# Shaping a nanobody against a restriction endonuclease S subunit

The target is subunit S of a Fructilactobacillus restriction endonuclease, or possibly one domain of it.

Target sequence: MELNEEKTDLFPEIRFHDFSENWQRQKLNDVTINLDKLRVPITKNRRRAGDTPYYGANGIQDYVTGFTHKGKLILIAEDGASDLNDYPIQLVTGKIWVNNHAHILAPKEQIAHHSFIGNSLKNVDIKSYLTGAGRAKLNKGALEKIALTMPSFSEQEKIGTLFEKINQVITVKKRKLELLHPFKVLPHQWLSRTLIDCN

The binder is a nanobody (VHH) of 117 residues, numbered sequentially along the chain rather than by an antibody scheme.

Starting sequence: QVQLVESGGGLVQAGDSLRLSCAASGRTFSIFVMGWFRQAPGKERERVASIWSDDGDTDYADSVKGRFTISRDNAKRTLYLQMNTLKPEDTAVYYCAAFTRSGSAYWGQGTQVTVSS

In silico complex, binder last:
Amino acid sequence: MELNEEKTDLFPEIRFHDFSENWQRQKLNDVTINLDKLRVPITKNRRRAGDTPYYGANGIQDYVTGFTHKGKLILIAEDGASDLNDYPIQLVTGKIWVNNHAHILAPKEQIAHHSFIGNSLKNVDIKSYLTGAGRAKLNKGALEKIALTMPSFSEQEKIGTLFEKINQVITVKKRKLELLHPFKVLPHQWLSRTLIDCN
Amino acid sequence: QVQLVESGGGLVQAGDSLRLSCAASGRTFSIFVMGWFRQAPGKERERVASIWSDDGDTDYADSVKGRFTISRDNAKRTLYLQMNTLKPEDTAVYYCAAFTRSGSAYWGQGTQVTVSS
Repeated sequence: MELNEEKTDLFPEIRFHDFSENWQRQKLNDVTINLDKLRVPITKNRRRAGDTPYYGANGIQDYVTGFTHKGKLILIAEDGASDLNDYPIQLVTGKIWVNNHAHILAPKEQIAHHSFIGNSLKNVDIKSYLTGAGRAKLNKGALEKIALTMPSFSEQEKIGTLFEKINQVITVKKRKLELLHPFKVLPHQWLSRTLIDCN
Repeated sequence: QVQLVESGGGLVQAGDSLRLSCAASGRTFSIFVMGWFRQAPGKERERVASIWSDDGDTDYADSVKGRFTISRDNAKRTLYLQMNTLKPEDTAVYYCAAFTRSGSAYWGQGTQVTVSS
């Protein structure tokens, strides 16, 4: 079985003008800070209602008073993922409460850009890192070994910022199209050509 | 590159107060959250209180809210935990922790707090 590593491009075919260096393979553990130790599970009957989103494996489960984490964070399901082929990954900013069913990562300052890392993880086959026969689990050891191909921080910033802007545009167009008729998601190829044209 | 040293633990009676201190040294400018954790015998380590460097935001475990206060003295590079109205269930080893933007978590060696009924 040939793995994704043999097919990973170290040079994107389409990139911002002033970047020429090879992208490097990095382990998630080397570019993020794991904040799982700050997690607090609480049962529904002990939760106090509030404005803070309470996260589990698949996203927001409730809104509570208080918080466990604050900042620009990436949540990845540990267990209980509802769809292993569309693995639950949340990019969040602000105050949140996280239970023990999602891993919490903060990008290392000046090494990993929040939007770049979060969107890159969505393209990783997380299913291949899972353990367990019944209830599949992404344990901390496997999480730490997830490989990403990454450019310099400044290139990550440009790519990540463009992702943020395009996601805003996609959201607006989806709302307009929902008022008129159903719509399809924009392809990755369109994003890559936009990056070239902007230089 | 951060060292944390706790002090102020001891044996006290229910209803008493104690103040724990955590002296931080080394490259402390990269710390973005500090906290107090505790571990009772046979139990998992649990968060007691946290304080965030950007604006001093705090949060507390429900079991200590209203009784414990976390604070920092930036000039002394010291984290405090004021523990009032102590109960026997507060008996634990208390740990200071610091999380840095460079990706390391640092822990102290712990200080014992024992509350007699």

The site on the target combines strands, loops and a little helix. It offers hydrophobic side chains such as L35, L38 and F67, alongside charged ones such as K70, K95 and E109.

Every structure and outcome here is a computer prediction, not a measurement. Each mutant carries one substitution in the binder and is compared with the parent, the best design up to that point.

## The CDR1 and CDR2 loops

Modeling suggests that, upon F32→S, the binder loses affinity for the target. In the parent, this CDR1 phenylalanine rests against the target's L35. The serine mutant has no reliable bound structure, but a small polar group would be a poor cover for a leucine. F32 stays.

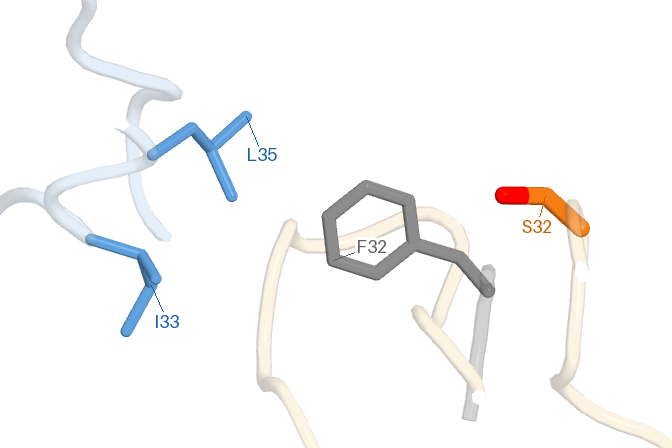
F32→S near target I33 and L35, with the old side chain in gray, the new one in orange and target residues in blue. The close-ups each come from a single predicted structure, whose polar contacts are dashed; a bond that most other predictions lack is treated as absent in the text.

Put simply, F32→A is predicted to make the binder stick less tightly. Again the model cannot place the binder with confidence. Alanine is nonpolar, so serine's polarity is probably not the whole problem, and the common factor is the missing ring. The parent is unchanged.

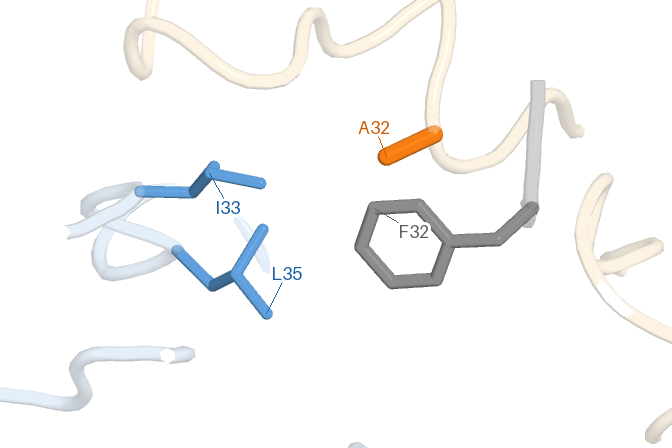
F32→A near target I33 and L35.

Our model suggests that D59→E greatly enhances recognition of the target. The CDR2 aspartate lies against target F67, while glutamate reaches both F67 and G66. The charge is the same, so the extra methylene probably helps by fitting this loop more closely. This mutant becomes the parent.

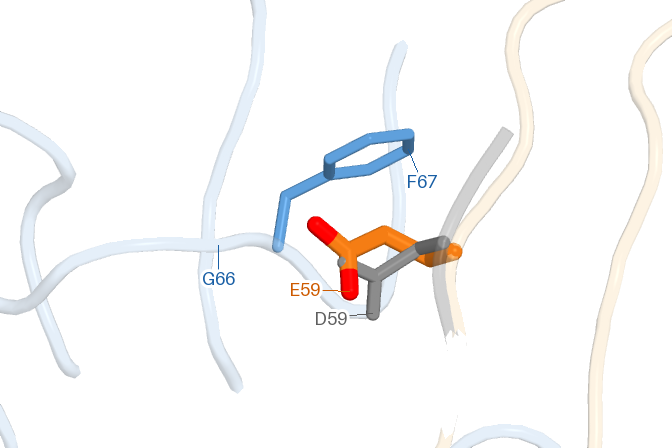
D59→E beside target G66 and F67.

## Along CDR3

Introduced into the parent, A105→T produces a predicted loss in binding. Alanine has no lasting contact with the target, and threonine only grazes target N34. These contacts do not explain the loss, though a branched side chain might disturb the loop. A105 is kept.

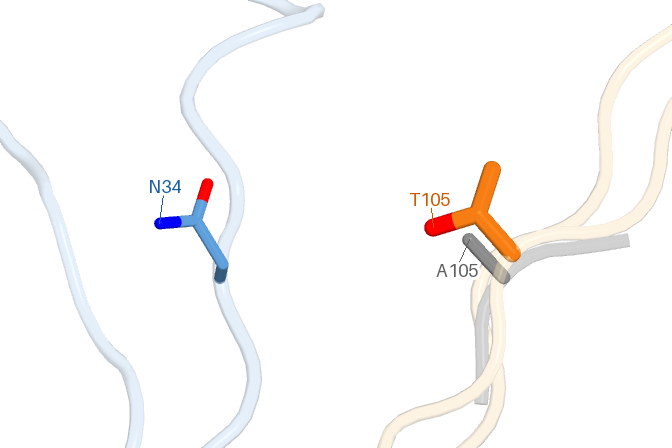
A105→T near target N34.

The sequence containing R101→Y is expected to bind more loosely. Arginine lies against target E109, and their backbones share a hydrogen bond. Tyrosine loses that bond and merely brushes I33, K108 and E109, suggesting that its rigid ring cannot settle here. The substitution is dropped.

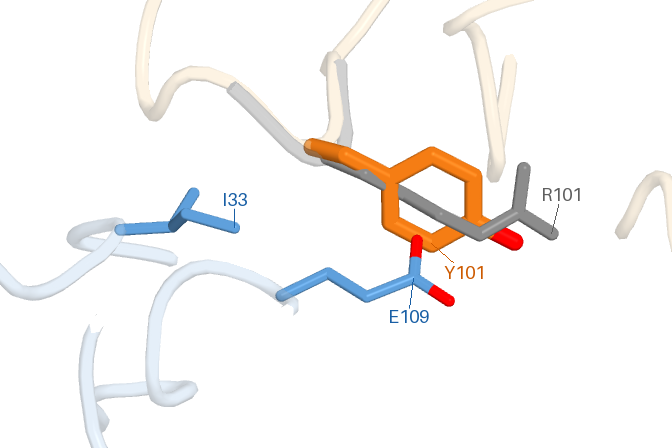
R101→Y near target I33 and E109.

Modeling suggests that, upon R101→T, the binder roughly retains its affinity. Threonine also lacks the backbone bond, but it stays in close contact with target E109. That closeness may therefore matter more than either the bond or the positive charge. With nothing gained, R101 remains.

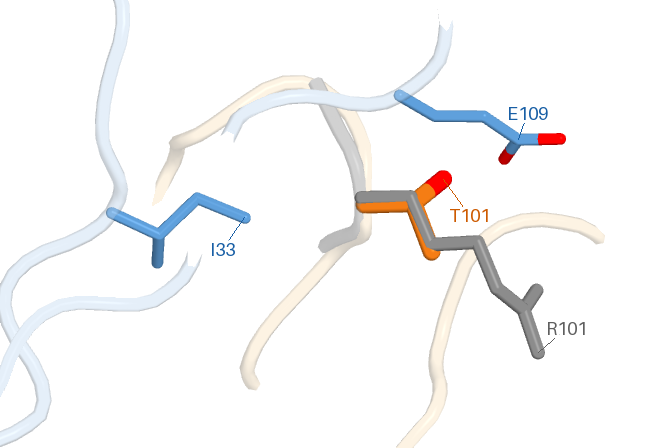
R101→T near target I33 and E109.

F99→L is predicted to make the binder stick far less tightly. Phenylalanine covers target L35 and L38, whereas the leucine mutant yields no trustworthy pose. Being hydrophobic is apparently not enough, and this patch may need the breadth of a flat ring. The parent stands.

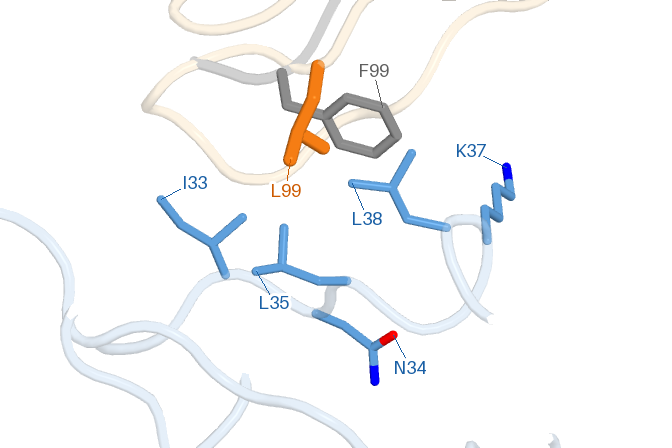
F99→L near target L35, K37 and L38.

Our model suggests that T100→S enhances recognition of the target. Both residues make only glancing contact with target I33, so the contacts offer no explanation. Removing the methyl branch might ease the shape of CDR3. S100 is carried forward.

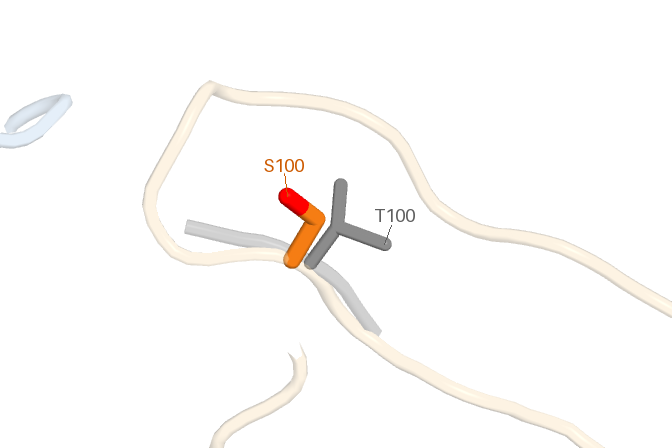
T100→S, with no target residue close enough to be drawn.

## Around the target's L35 and its G66–K70 stretch

Introduced into this new parent, the reversion E59→D produces a large predicted loss in binding. Glutamate's snug contact with target G66 and F67 gives way to faint touches on F67 and W97. This supports the idea that reach matters here, and E59 is retained.

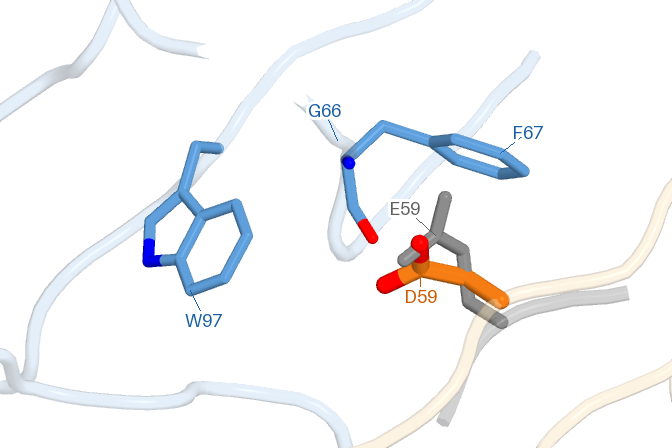
E59→D near target G66, F67 and W97.

The sequence containing W52→N is expected to bind much more loosely. This CDR2 tryptophan spans target F67, H69 and K70, and without it no dependable complex emerges. A small amide probably cannot replace a broad ring that suits both aromatic neighbors and a lysine's hydrocarbon stem. W52 stays.

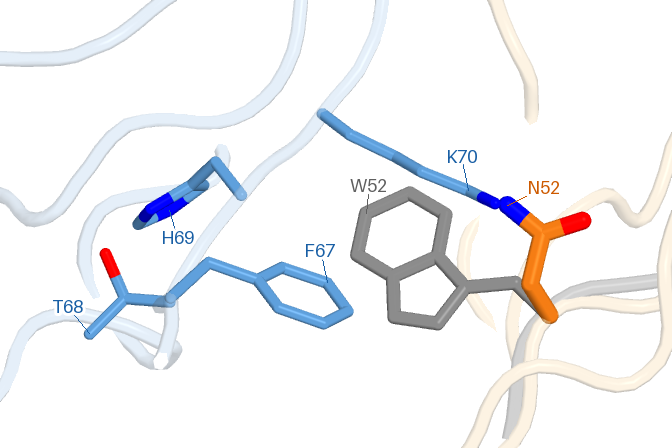
W52→N, laid onto the parent's pose, near target F67, H69 and K70.

Modeling suggests that, upon F32→Y, affinity stays about the same. Tyrosine preserves the contact with target L35, adds one with A106 and forms a hydrogen bond to the backbone of K70. Set beside serine and alanine, this points to the ring as the useful feature. The new bond may only repay the cost of taking a hydroxyl out of water. The parent keeps F32.

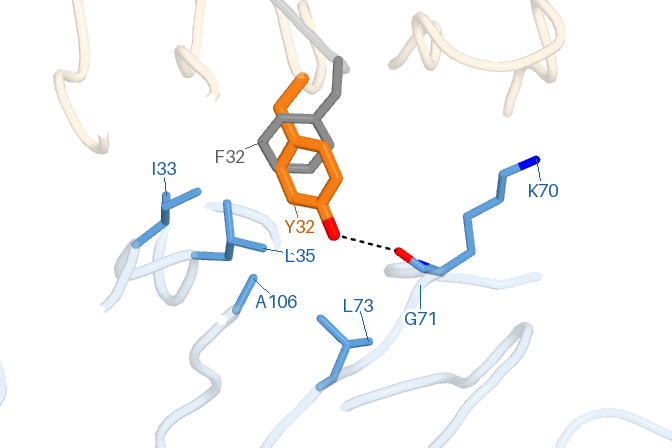
F32→Y among target L35, K70 and A106.

Put simply, F99→Y is predicted to make the binder stick more tightly. Phenylalanine contacts target L35 and L38, while tyrosine keeps only L35. The ring is preserved, but the contacts do not reveal why adding a hydroxyl helps. This mutant takes over as the parent.

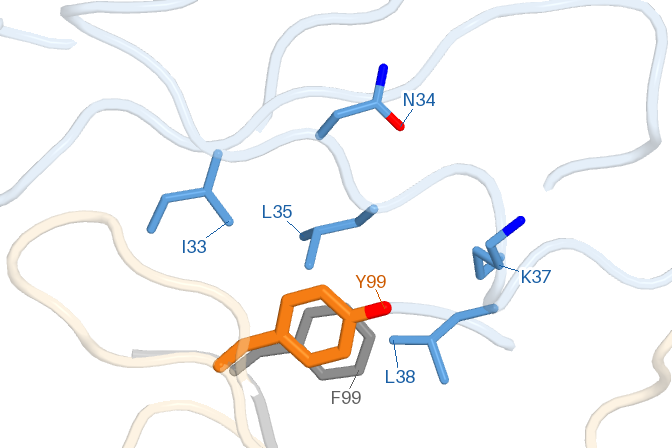
F99→Y near target L35, K37 and L38.

Our model suggests that D55→E has little effect on recognition. Either acid in this CDR2 position forms a salt bridge with target K70, and in the mutant the binder's D54 also gains a backbone hydrogen bond with K70. The flexible lysine can presumably accommodate either length. D55 is left in place.

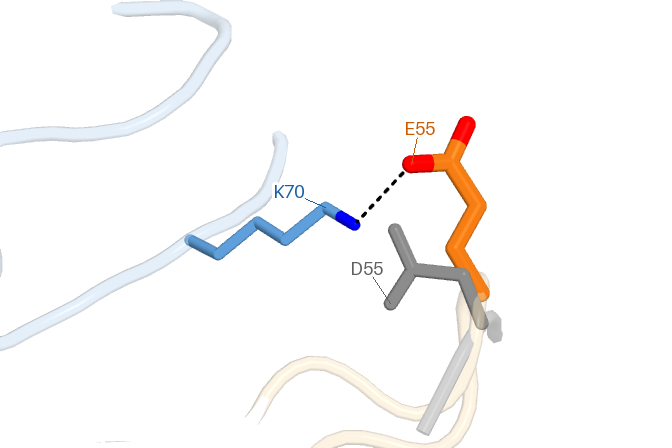
D55→E beside target K70.

Introduced into the parent that now carries Y99, E59→D produces a predicted loss in binding. Aspartate holds on to target F67 this time but still misses G66. The penalty is milder than before, yet the preference is the same, so E59 remains.

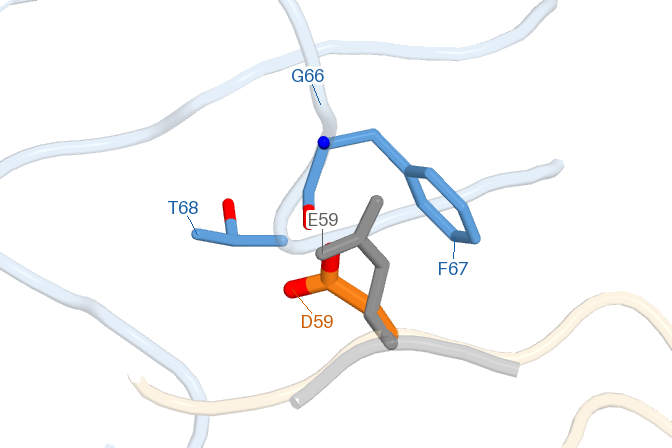
E59→D near target G66, F67 and T68.

## CDR3 between the target's I33 and K108

The sequence containing G103→L is expected to bind more tightly. Glycine only skims target I33 and K108, whereas leucine makes a backbone hydrogen bond with K108. Elsewhere, the binder's F32 gains contact with target L73. Leucine may steady the loop and adjust how the whole binder sits, and it joins the parent.

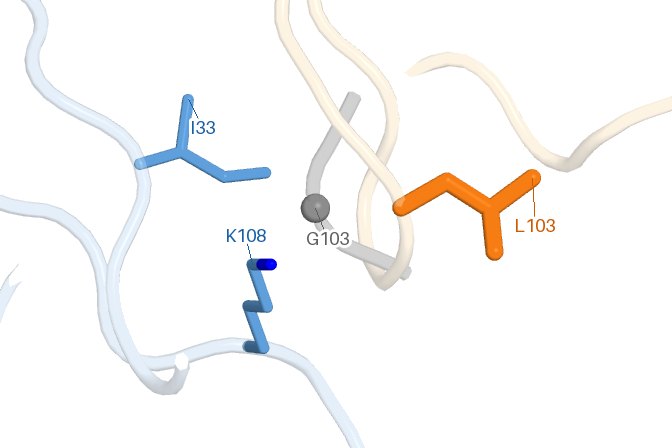
G103→L near target I33 and K108.

Modeling suggests that, upon L103→P, the binder loses a great deal of affinity. The backbone bond to target K108 survives, so that bond alone cannot account for leucine's advantage. The losses lie elsewhere: binder F32 leaves target L73 and A106, and binder W52 leaves L38. Proline's constrained backbone may shift the loop and unseat these rings. L103 is kept.

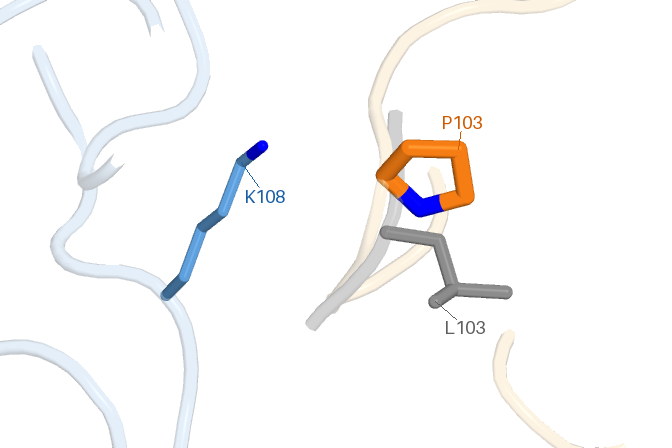
L103→P beside target K108.

Y99→T is predicted to make the binder stick far less tightly. In the current parent, tyrosine lies against target I33 and L35, but the threonine mutant has no convincing placement. A hydroxyl without the ring seems insufficient, in keeping with the earlier leucine result. Y99 stays.

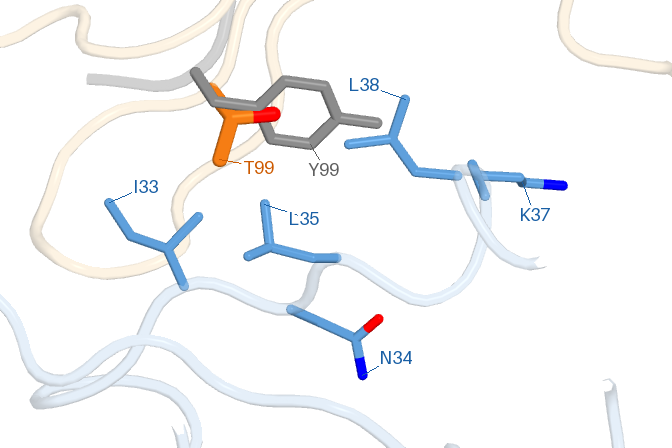
Y99→T, laid onto the parent's pose, near target I33, L35 and L38.

## The resulting design

The best design overall combines D59→E, T100→S, F99→Y and G103→L. It is predicted to bind far better than the starting nanobody, and its modeled interface is a confident one.

Final sequence: QVQLVESGGGLVQAGDSLRLSCAASGRTFSIFVMGWFRQAPGKERERVASIWSDDGDTEYADSVKGRFTISRDNAKRTLYLQMNTLKPEDTAVYYCAAYSRSLSAYWGQGTQVTVSS

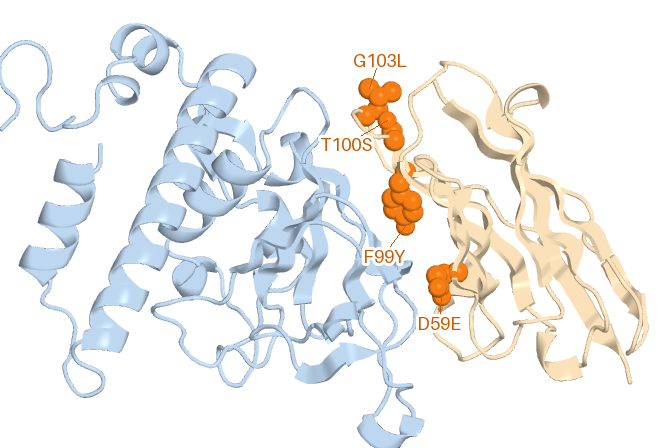
The final complex, with the target in pale blue, the binder in pale orange and side chains that differ from the start as orange spheres.

## What this target wants from a binder

The predictions favor aromatic rings at three binder positions. Position 32 takes phenylalanine or tyrosine, with F32 finally lying against target L73 and A106. W52 covers L38, F67, H69 and K70. Position 99 prefers tyrosine to phenylalanine, facing I33 and L35. Every smaller, nonaromatic replacement tried at these positions lowers predicted binding.

In CDR2, the predictions favor glutamate over aspartate at 59, apparently for its reach to target G66 and F67. The binder's D54, D55 and D57 pair with target K70, and D57 also with K95. Of these three, only 55 is varied, and it accepts either acid.

The modeled framework adds F37 against target K37 and L38, R47 against L38 and V40, and W107 against K37. Binder D62 forms a salt bridge with target R48, while binder K65 puts a like charge nearby. None of these framework positions is tested.

In CDR3, the predictions favor serine at 100, arginine or threonine at 101 against target E109, leucine at 103 beside K108, and alanine at 105. They argue against tyrosine at 101, threonine at 105 and especially proline at 103, which keeps its local hydrogen bond while aromatic contacts elsewhere are lost.